The target was an HTH marR-type domain-containing protein from Anaerobacillus, possibly a single domain of it: MGLEEKSQQQTYNQIDHQTVEDLMQAFIRLKRKHIEATNDKKTSEARALVLLSHAPEEGLQIIELSKKMHVSSPFITQLINKMEESGWIIRKNDPKDRRVVRVVLSESGWEAADAVKKQFHQRFTSLAEYLGPEDSRQLSKLLNKTFQFFNSKAGE

The starting design was a minibinder of 71 residues: SSSSEDEVFSQAMTAVNAALDLVEEMMEEDERRGGGTEEERRERRRRIRRTAIVIMLLAAFLAFFFNNLNQ

Backbone model:
Amino acid sequence: MGLEEKSQQQTYNQIDHQTVEDLMQAFIRLKRKHIEATNDKKTSEARALVLLSHAPEEGLQIIELSKKMHVSSPFITQLINKMEESGWIIRKNDPKDRRVVRVVLSESGWEAADAVKKQFHQRFTSLAEYLGPEDSRQLSKLLNKTFQFFNSKAGE
Amino acid sequence: SSSSEDEVFSQAMTAVNAALDLVEEMMEEDERRGGGTEEERRERRRRIRRTAIVIMLLAAFLAFFFNNLNQ
């Protein structure tokens, strides 16, 4: 009994070391993908659509949007030009300062923002179908624990 | 949903989309390979599921760092 338990304990410890290395590799790959997504124009358009869909009725100043997106002034200017070409946003002059430009969603911009949110939901649905109901519930439980942990730390 | 939840969702999108992109690539690679015995396919899928759970949890961690850096 003791020798078999030691062998199982050693195997468990070796799996834990392999698990740590797998976690590190997953984090490196995720970080690389994250950098790629930050530079991706379609991802930036989707983020801007969602941010503007939650903005006040008067919209956001261009500088406010660039700060919320953590992008440079040249990047946000190019993004806004592209989104205006797509018909998703409307530029307005700020009534208090005509040099300040605010952006709001057009009607088609609201539709595009809704589509982004629905597609995001669908991606989670596809993941849950791949994982199956038990693994999906476990993922949800672990995510909630993670969010509770970080929210507790942030609130302190 | 509330405005606070939607704002967190928007701020986390980059990390979560990166994680979903990575997981979806793994799922597509699994489907493309398609071969092997039923047991080999089952084991491969089990590994992919575990890795996907880890990746999604790491994305939650990255999203937290973005929220903290925005302060």

The site was almost entirely helical. The binder's first helix ran past target His34, Arg47 and Val50 toward Phe120 and Arg123. Its second helix met a largely nonpolar surface that included target Leu23, Phe27, Leu139 and Phe150. All structures and binding outcomes described here were computed, and none was measured. Each candidate carried several substitutions in the binder and was compared with the baseline, the best design up to that point.

Following Thr14→Glu and Arg45→Asn, the first candidate was predicted to bind more weakly. Thr14, in the first helix, had rested against target His34 and Ala37 and hydrogen-bonded to Arg47. Glutamate formed a salt bridge with that arginine but left the other residues. In the second helix, Asn45 replaced packing on target Tyr130 with a hydrogen bond, while binder Arg49 traded its bond to the Tyr130 backbone for a salt bridge with target Asp135. The new polar contacts apparently did not repay what was lost.

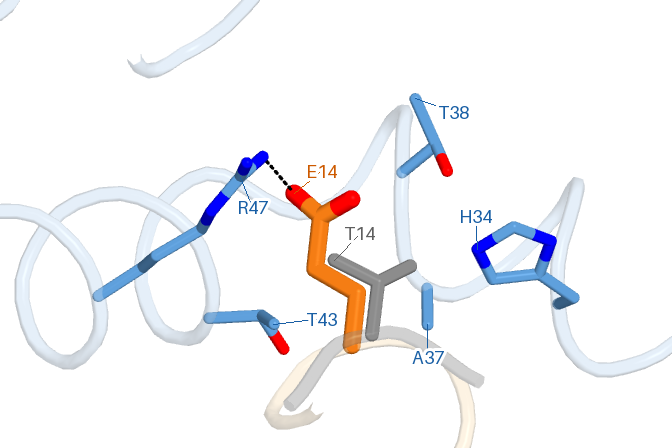
Thr14→Glu near target His34, Ala37 and Arg47, with the old side chain gray, the new one orange and target residues blue. Here and below, any dashes link polar atoms that lie close in one sampled model; the description keeps to bonds found in a majority of the models.

The mutant carrying Ala15→Tyr, Leu20→Ala and Glu25→Asp was classed by prediction as strongly affinity-reducing. It could not be placed reliably on the target, so only the former contacts offered clues. Ala15 had grazed target Leu30 and His34, where tyrosine may have lacked room. Alanine probably could not cover target Phe120 and Arg123 as Leu20 had, and aspartate shortened the side chain that had paired with target Lys33.

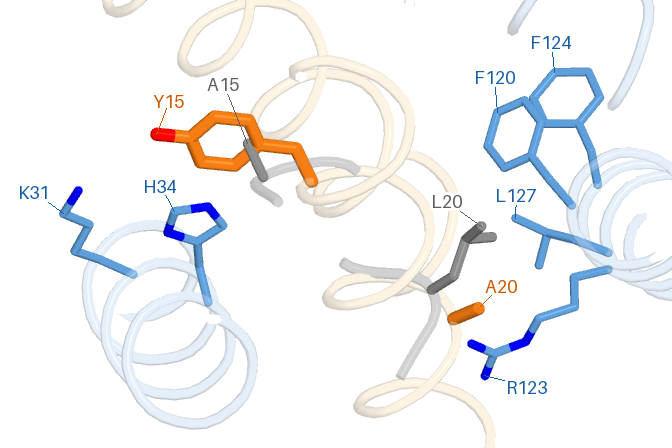
Leu20→Ala and Ala15→Tyr, with target His34, Phe120, Arg123 and Phe124.

Adding Val16→Glu, Asp21→Ala and Glu24→Ala was expected to make binding much weaker. Again, no dependable model of the complex emerged. Val16 had sat against target Phe120 and Phe124, an aromatic setting in which burying a charge would be costly. The alanines also removed the carboxylates that had formed salt bridges with target Arg123. Either mismatch could have contributed.

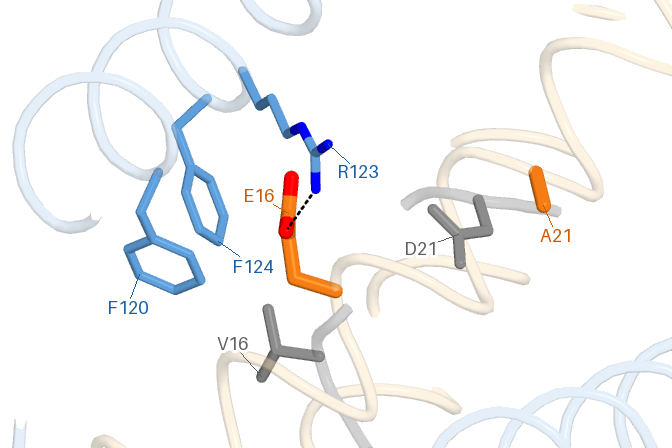
Val16→Glu and Asp21→Ala, with target Phe120, Arg123 and Phe124.

After Arg45→Met, Ile53→Val and Phe66→Gln, all in the second helix, the modelled binding was weaker. Met45 still lay against target Tyr130. Valine, a carbon smaller than isoleucine, kept target Leu131 but no longer reached Leu139, and Gln66 made no lasting contact where phenylalanine had met target His34. Reduced nonpolar coverage was a plausible cause.

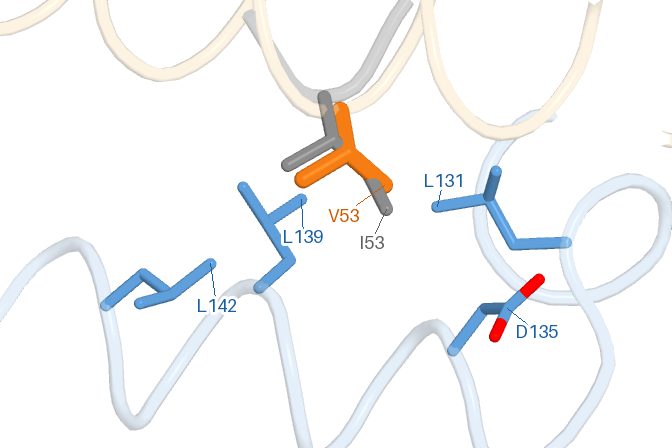
Ile53→Val, with target Leu131, Leu139 and Leu142.

Prediction classed the combination of Leu22→Thr and Ala59→Ile as sharply affinity-reducing. The binder's placement became uncertain. Leu22 had lain against target Leu30 and the long side chains of Arg29 and Lys33, a surface that the shorter, more polar threonine would probably cover poorly. Ala59 had only brushed target Leu30, and isoleucine may have crowded that spot.

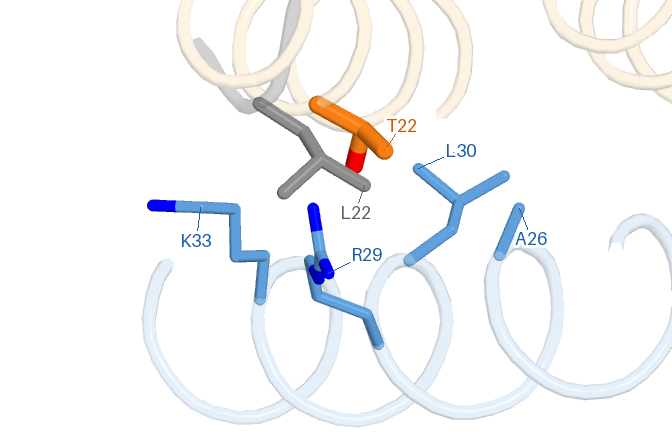
Leu22→Thr, with target Arg29, Leu30 and Lys33.

Introducing Met27→Gln, Ile55→Thr and Phe66→His was predicted to loosen binding. Gln27 preserved methionine's contact with target Tyr130, although binder Arg45 lost its packing there and Arg49 its hydrogen bond to the backbone. Thr55 gave up target Ala26 and merely skimmed Leu30. His66, like glutamine before it, failed to hold target His34, suggesting that these more polar side chains were poor stand-ins for phenylalanine.

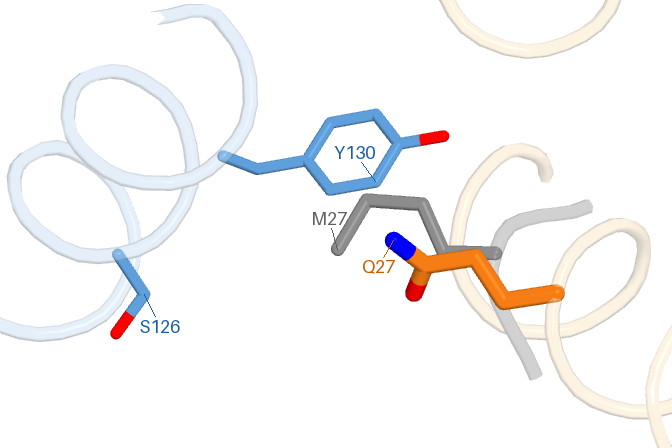
Met27→Gln, with target Ser126 and Tyr130.

Following Thr14→Phe and Arg45→Phe, the candidate was predicted to bind far more weakly. No trustworthy bound arrangement was found. A rigid ring may have been too bulky for threonine's place among target His34, Ala37 and Arg47, and it could not supply the hydroxyl's hydrogen bond. The part played by Phe45, which replaced an arginine beside target Tyr130, could not be separated from this.

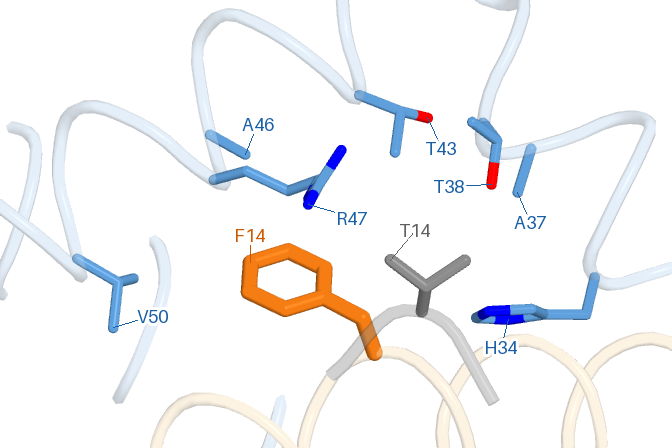
Thr14→Phe, with target His34, Ala37, Thr43 and Arg47.

The mutant with Phe9→Trp, Ile48→Thr and Met56→Val was computed to be affinity-reducing. Trp9 kept target Val50 and Phe120 and additionally reached Lys117. In the second helix, however, Val56 retained target Leu127 and Leu139 but fell short of Phe124, and Thr48 nearly lost target Tyr130. Binder Arg45 and Arg49 also shed contacts around that tyrosine. The shorter side chains seemed to cost more than the larger ring added.

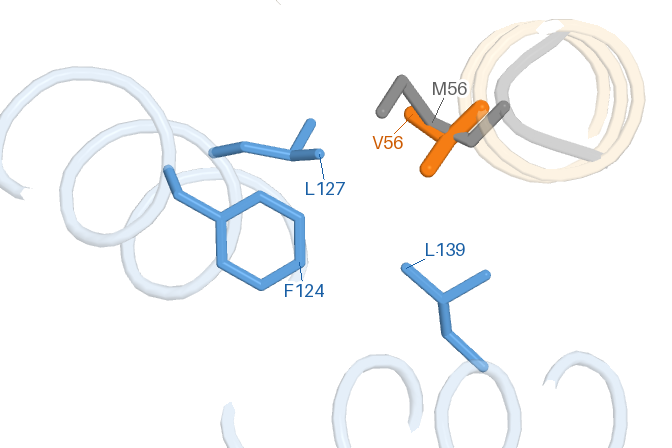
Met56→Val, with target Phe124, Leu127 and Leu139.

Adding Ala15→Ser and Phe61→Arg was expected to leave binding about the same. Serine's small hydroxyl turned a marginal contact with target His34 into a hydrogen bond. Arg61 abandoned the packing against target Phe150 and only grazed Thr146. A gain may have offset a loss, or neither position mattered greatly. The baseline was retained.

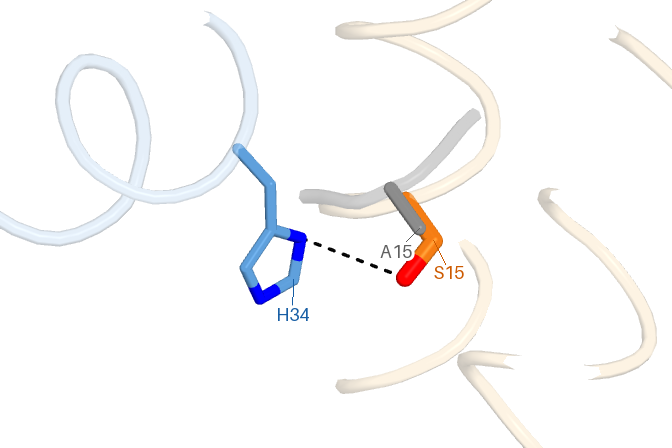
Ala15→Ser, with target His34.

Following Asp6→Glu, Met13→Ile and Arg49→Lys, the binder was predicted to bind much more strongly. Glu6 maintained aspartate's packing and hydrogen bond with target His54. Ile13 kept methionine's contacts with target Ala46, Arg47 and Val50 and added Phe120. Lys49 still lay along target Tyr130 and Leu131, but its hydrogen bond moved from the backbone of the former to that of the latter. Binder Ser10 also gained a backbone hydrogen bond to target Arg47. The branched, less flexible isoleucine may have filled its nonpolar site better, although no substitution was tested alone. All three were carried into the new baseline.

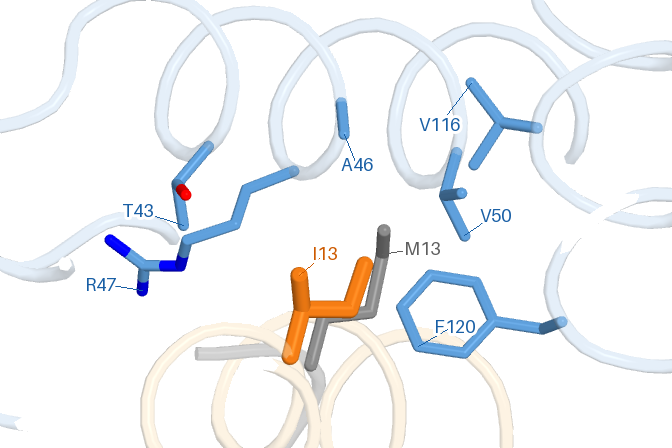
Met13→Ile, with target Ala46, Arg47, Val50 and Phe120.

The candidate bearing Glu7→Gln, Ala18→Lys and Ile53→Gln was classed as strongly affinity-reducing in the prediction. Its position on the target was unresolved. Gln7 removed the charge that had paired with target Lys68. Lys18 put a long, positive side chain where alanine had fitted against target Lys33 and His34, inviting crowding and repulsion. Gln53 brought a polar amide to the spot between target Leu131 and Leu139. Each was a plausible liability.

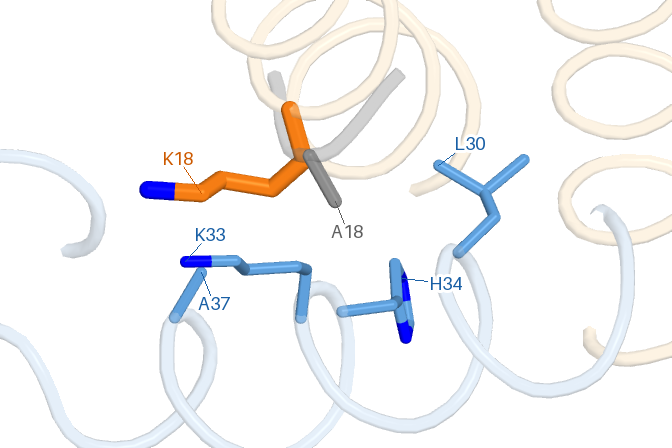
Ala18→Lys, with target Leu30, Lys33 and His34.

Adding Ser10→Ala and Thr14→Pro was predicted to tighten binding. Ala10 gave up serine's hydrogen bonds with target Arg47 but packed against Val50 as well as Leu51. In this baseline Thr14 had touched target His34, Ala37 and Thr38, whereas proline lay against Ala37, Thr43 and Arg47. Binder Lys49 also gained a salt bridge with target Asp135. Proline usually disturbs a helix, but here a close fit of compact, nonpolar side chains may have outweighed that cost. The pair entered the baseline together.

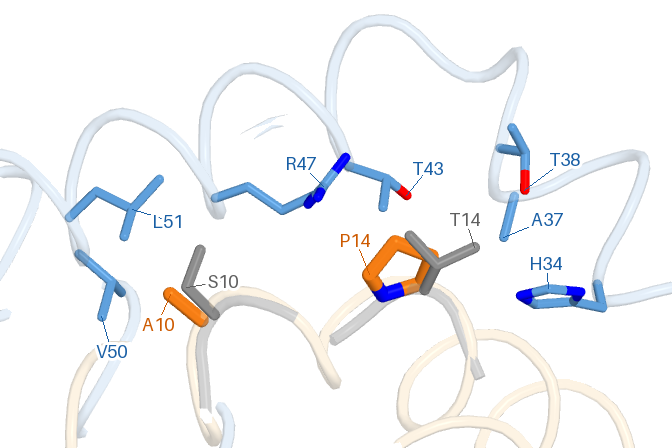
Thr14→Pro and Ser10→Ala, with target Ala37, Thr43, Arg47, Val50 and Leu51.

After Phe9→Trp, Pro14→Leu and Leu58→Ile, the modelled binding was far weaker. This time Trp9 found no stable partner, losing target Val50 and Phe120. Leu14 reached target His34 and Thr38 but left Thr43, and Ile58 exchanged target Ala26 for Leu30 while keeping Phe27. Binder Ile13 lost target Ala46, and binder Asn17 lost a hydrogen bond to Thr43, which suggested that the larger residues had unseated the first helix.

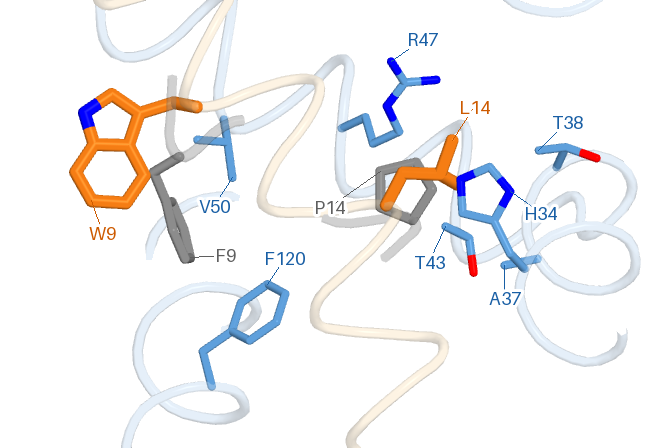
Pro14→Leu and Phe9→Trp, with target His34, Thr43, Val50 and Phe120.

The mutant combining Glu6→Pro, Leu20→Tyr and Phe61→Thr was computed to be greatly affinity-reducing. Pro6 still touched target His54, and Thr61 kept target Phe150 but not Thr146. Tyr20 retained only Arg123 of the target patch that leucine had covered, losing Phe120 and Phe124. Nearby, binder Glu24 lost its salt bridge to Arg123 and binder Asp30 its hydrogen bond to target Tyr130. The tyrosine probably fitted poorly, though it was not tested in isolation.

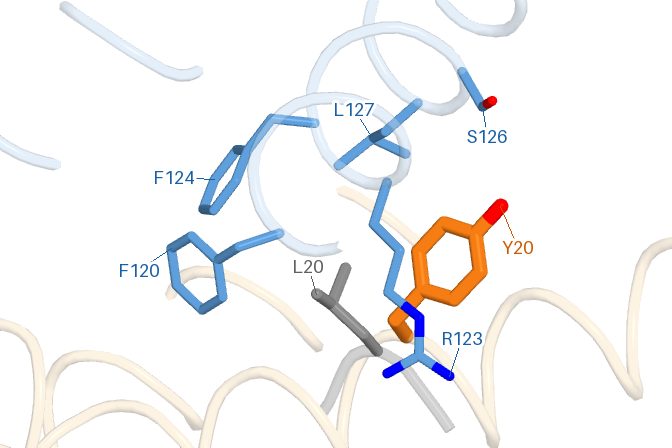
Leu20→Tyr, with target Phe120, Arg123 and Phe124.

Introducing Ala15→Val, Glu24→Gln and Ala60→Val was expected to weaken binding greatly. Both valines made fuller contact than the alanines had, Val15 with target His34 and Val60 with target Leu143, Thr146 and Phe147. Neutral Gln24, however, let go of target Arg123, and binder Ile13, Asn17 and Leu20 lost contacts with target Ala46, Thr43 and Phe120, respectively. The added bulk may have wedged the surfaces apart elsewhere.

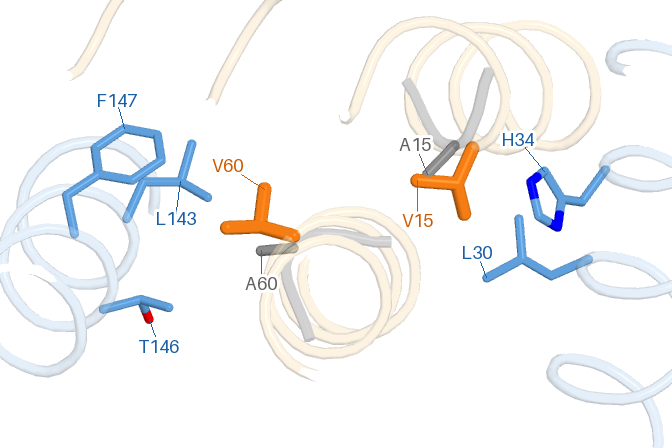
Ala60→Val and Ala15→Val, with target His34, Leu143, Thr146 and Phe147.

Following Phe9→Tyr and Ile55→Ser, the candidate was predicted to bind much more weakly. Tyr9 kept target Phe120 but lost Val50, perhaps because its hydroxyl suited that nonpolar neighbor poorly. Ser55, like the earlier threonine, left target Ala26 and scarcely reached Leu30. The binder also lost contacts with target Ala46, Thr43 and Tyr130, so the disturbance appeared to spread along the first helix.

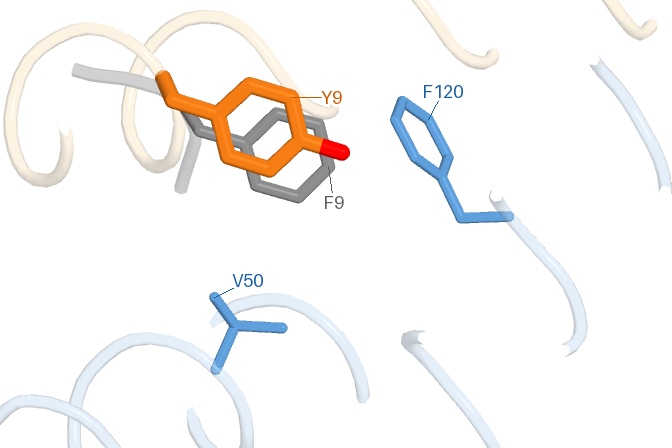
Phe9→Tyr, with target Val50 and Phe120.

Prediction classed the mutant with Leu20→Met, Glu24→Leu and Leu57→Ile as affinity-reducing. Met20 shifted from target Phe120 toward Leu127 while keeping Arg123 and Phe124. Leu24 could not form the salt bridge to Arg123. Ile57 held target Leu142 and Leu143 but lost Leu139, a sign that even an isomer could fit differently. Binder Glu25 gained a salt bridge with target Arg29, but binder Lys49 lost its own with Asp135.

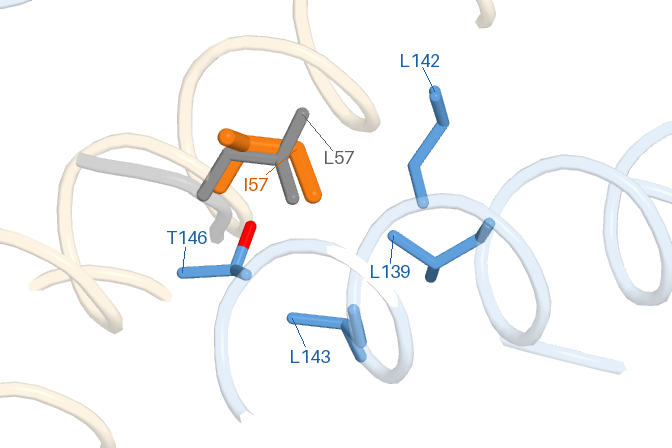
Leu57→Ile, with target Leu139, Leu142 and Leu143.

Adding Ala52→Val, Phe61→Tyr and Asn70→Asp was expected to make little difference to binding. Val52 met target Leu131, where alanine had only brushed Leu127. Tyr61 lost steady contact with target Thr146 and Phe150, and Asp70 largely withdrew from target His70, a loop residue. Together with the earlier arginine, this suggested that packing at position 61 was dispensable. The baseline was unchanged.

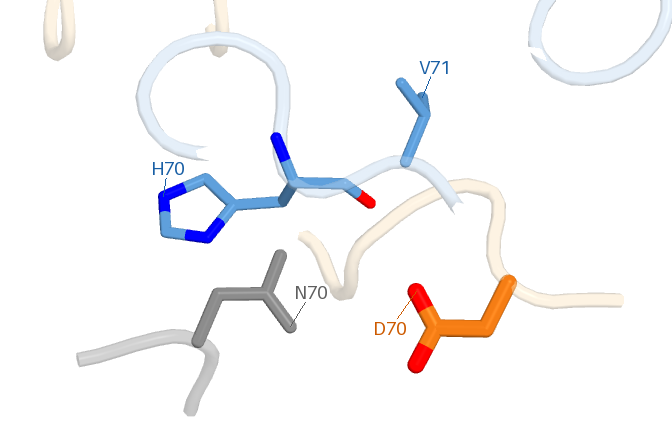
Asn70→Asp, with target His70 and Val71 and the old binder overlaid on the new pose.

After Glu7→Met and Glu24→Ile, the predicted binding was far weaker. Both substitutions exchanged a salt bridge for nonpolar contact: Met7 lay against target Leu51 and Lys68, and Ile24 against target Arg123. Binder Ile13 also lost target Ala46, and binder Leu58 lost target Phe27. Packing on these basic residues apparently could not replace pairing with their charges.

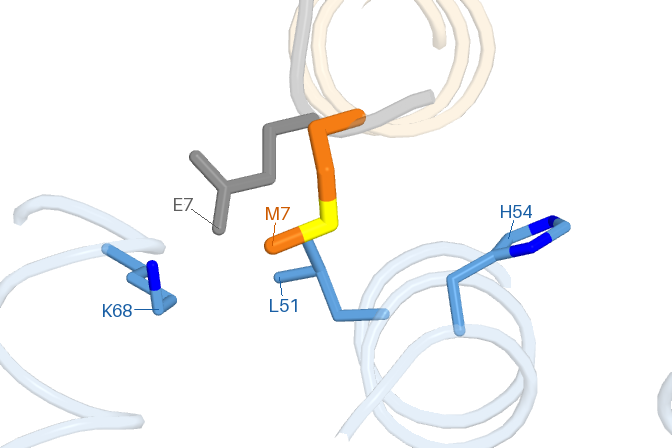
Glu7→Met, with target Leu51, His54 and Lys68.

The best design overall carried Asp6→Glu, Ser10→Ala, Met13→Ile, Thr14→Pro and Arg49→Lys. It was predicted to bind far better than the starting design, and its interface was modelled with confidence.

Its sequence was: SSSSEEEVFAQAIPAVNAALDLVEEMMEEDERRGGGTEEERRERRRRIKRTAIVIMLLAAFLAFFFNNLNQ

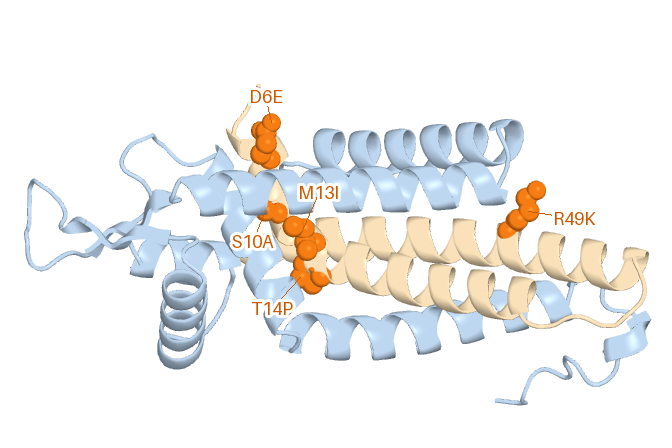
The final complex, with the target pale blue, the binder pale orange and the side chains that differ from the start as orange spheres.

Taken together, the predictions favored a first helix with closely fitted nonpolar side chains. Binder Phe9, Ala10, Ile13 and Pro14 covered the target surface around Thr43, Arg47 and Val50, while binder Val16 and Leu20 covered target Phe120 and Phe124, and binder Leu22 met target Leu30. Small residues were preferred at binder positions 15 and 18. Acidic side chains suited the target's basic residues, with binder Glu7 facing Lys68, Asp21 and Glu24 facing Arg123, and Glu25 facing Lys33.

On the second helix, the predictions favored full-sized hydrophobic residues. Binder Ile48, Ile53, Met56 and Leu57 lay along the target surface from Phe124 to Leu143, and binder Ile55 and Leu58 met target Ala26 and Phe27. Binder Lys49 combined packing on target Tyr130 and Leu131 with a salt bridge to Asp135. Positions 52, 61 and 70 appeared more tolerant.

Because substitutions always came in groups, these preferences remained inferences. The changes that the predictions disfavored were extra bulk at binder positions 9, 14, 15, 18 and 20, shorter or polar residues against the target's hydrophobic patches, and removal of the acids that paired with target Lys68 and Arg123.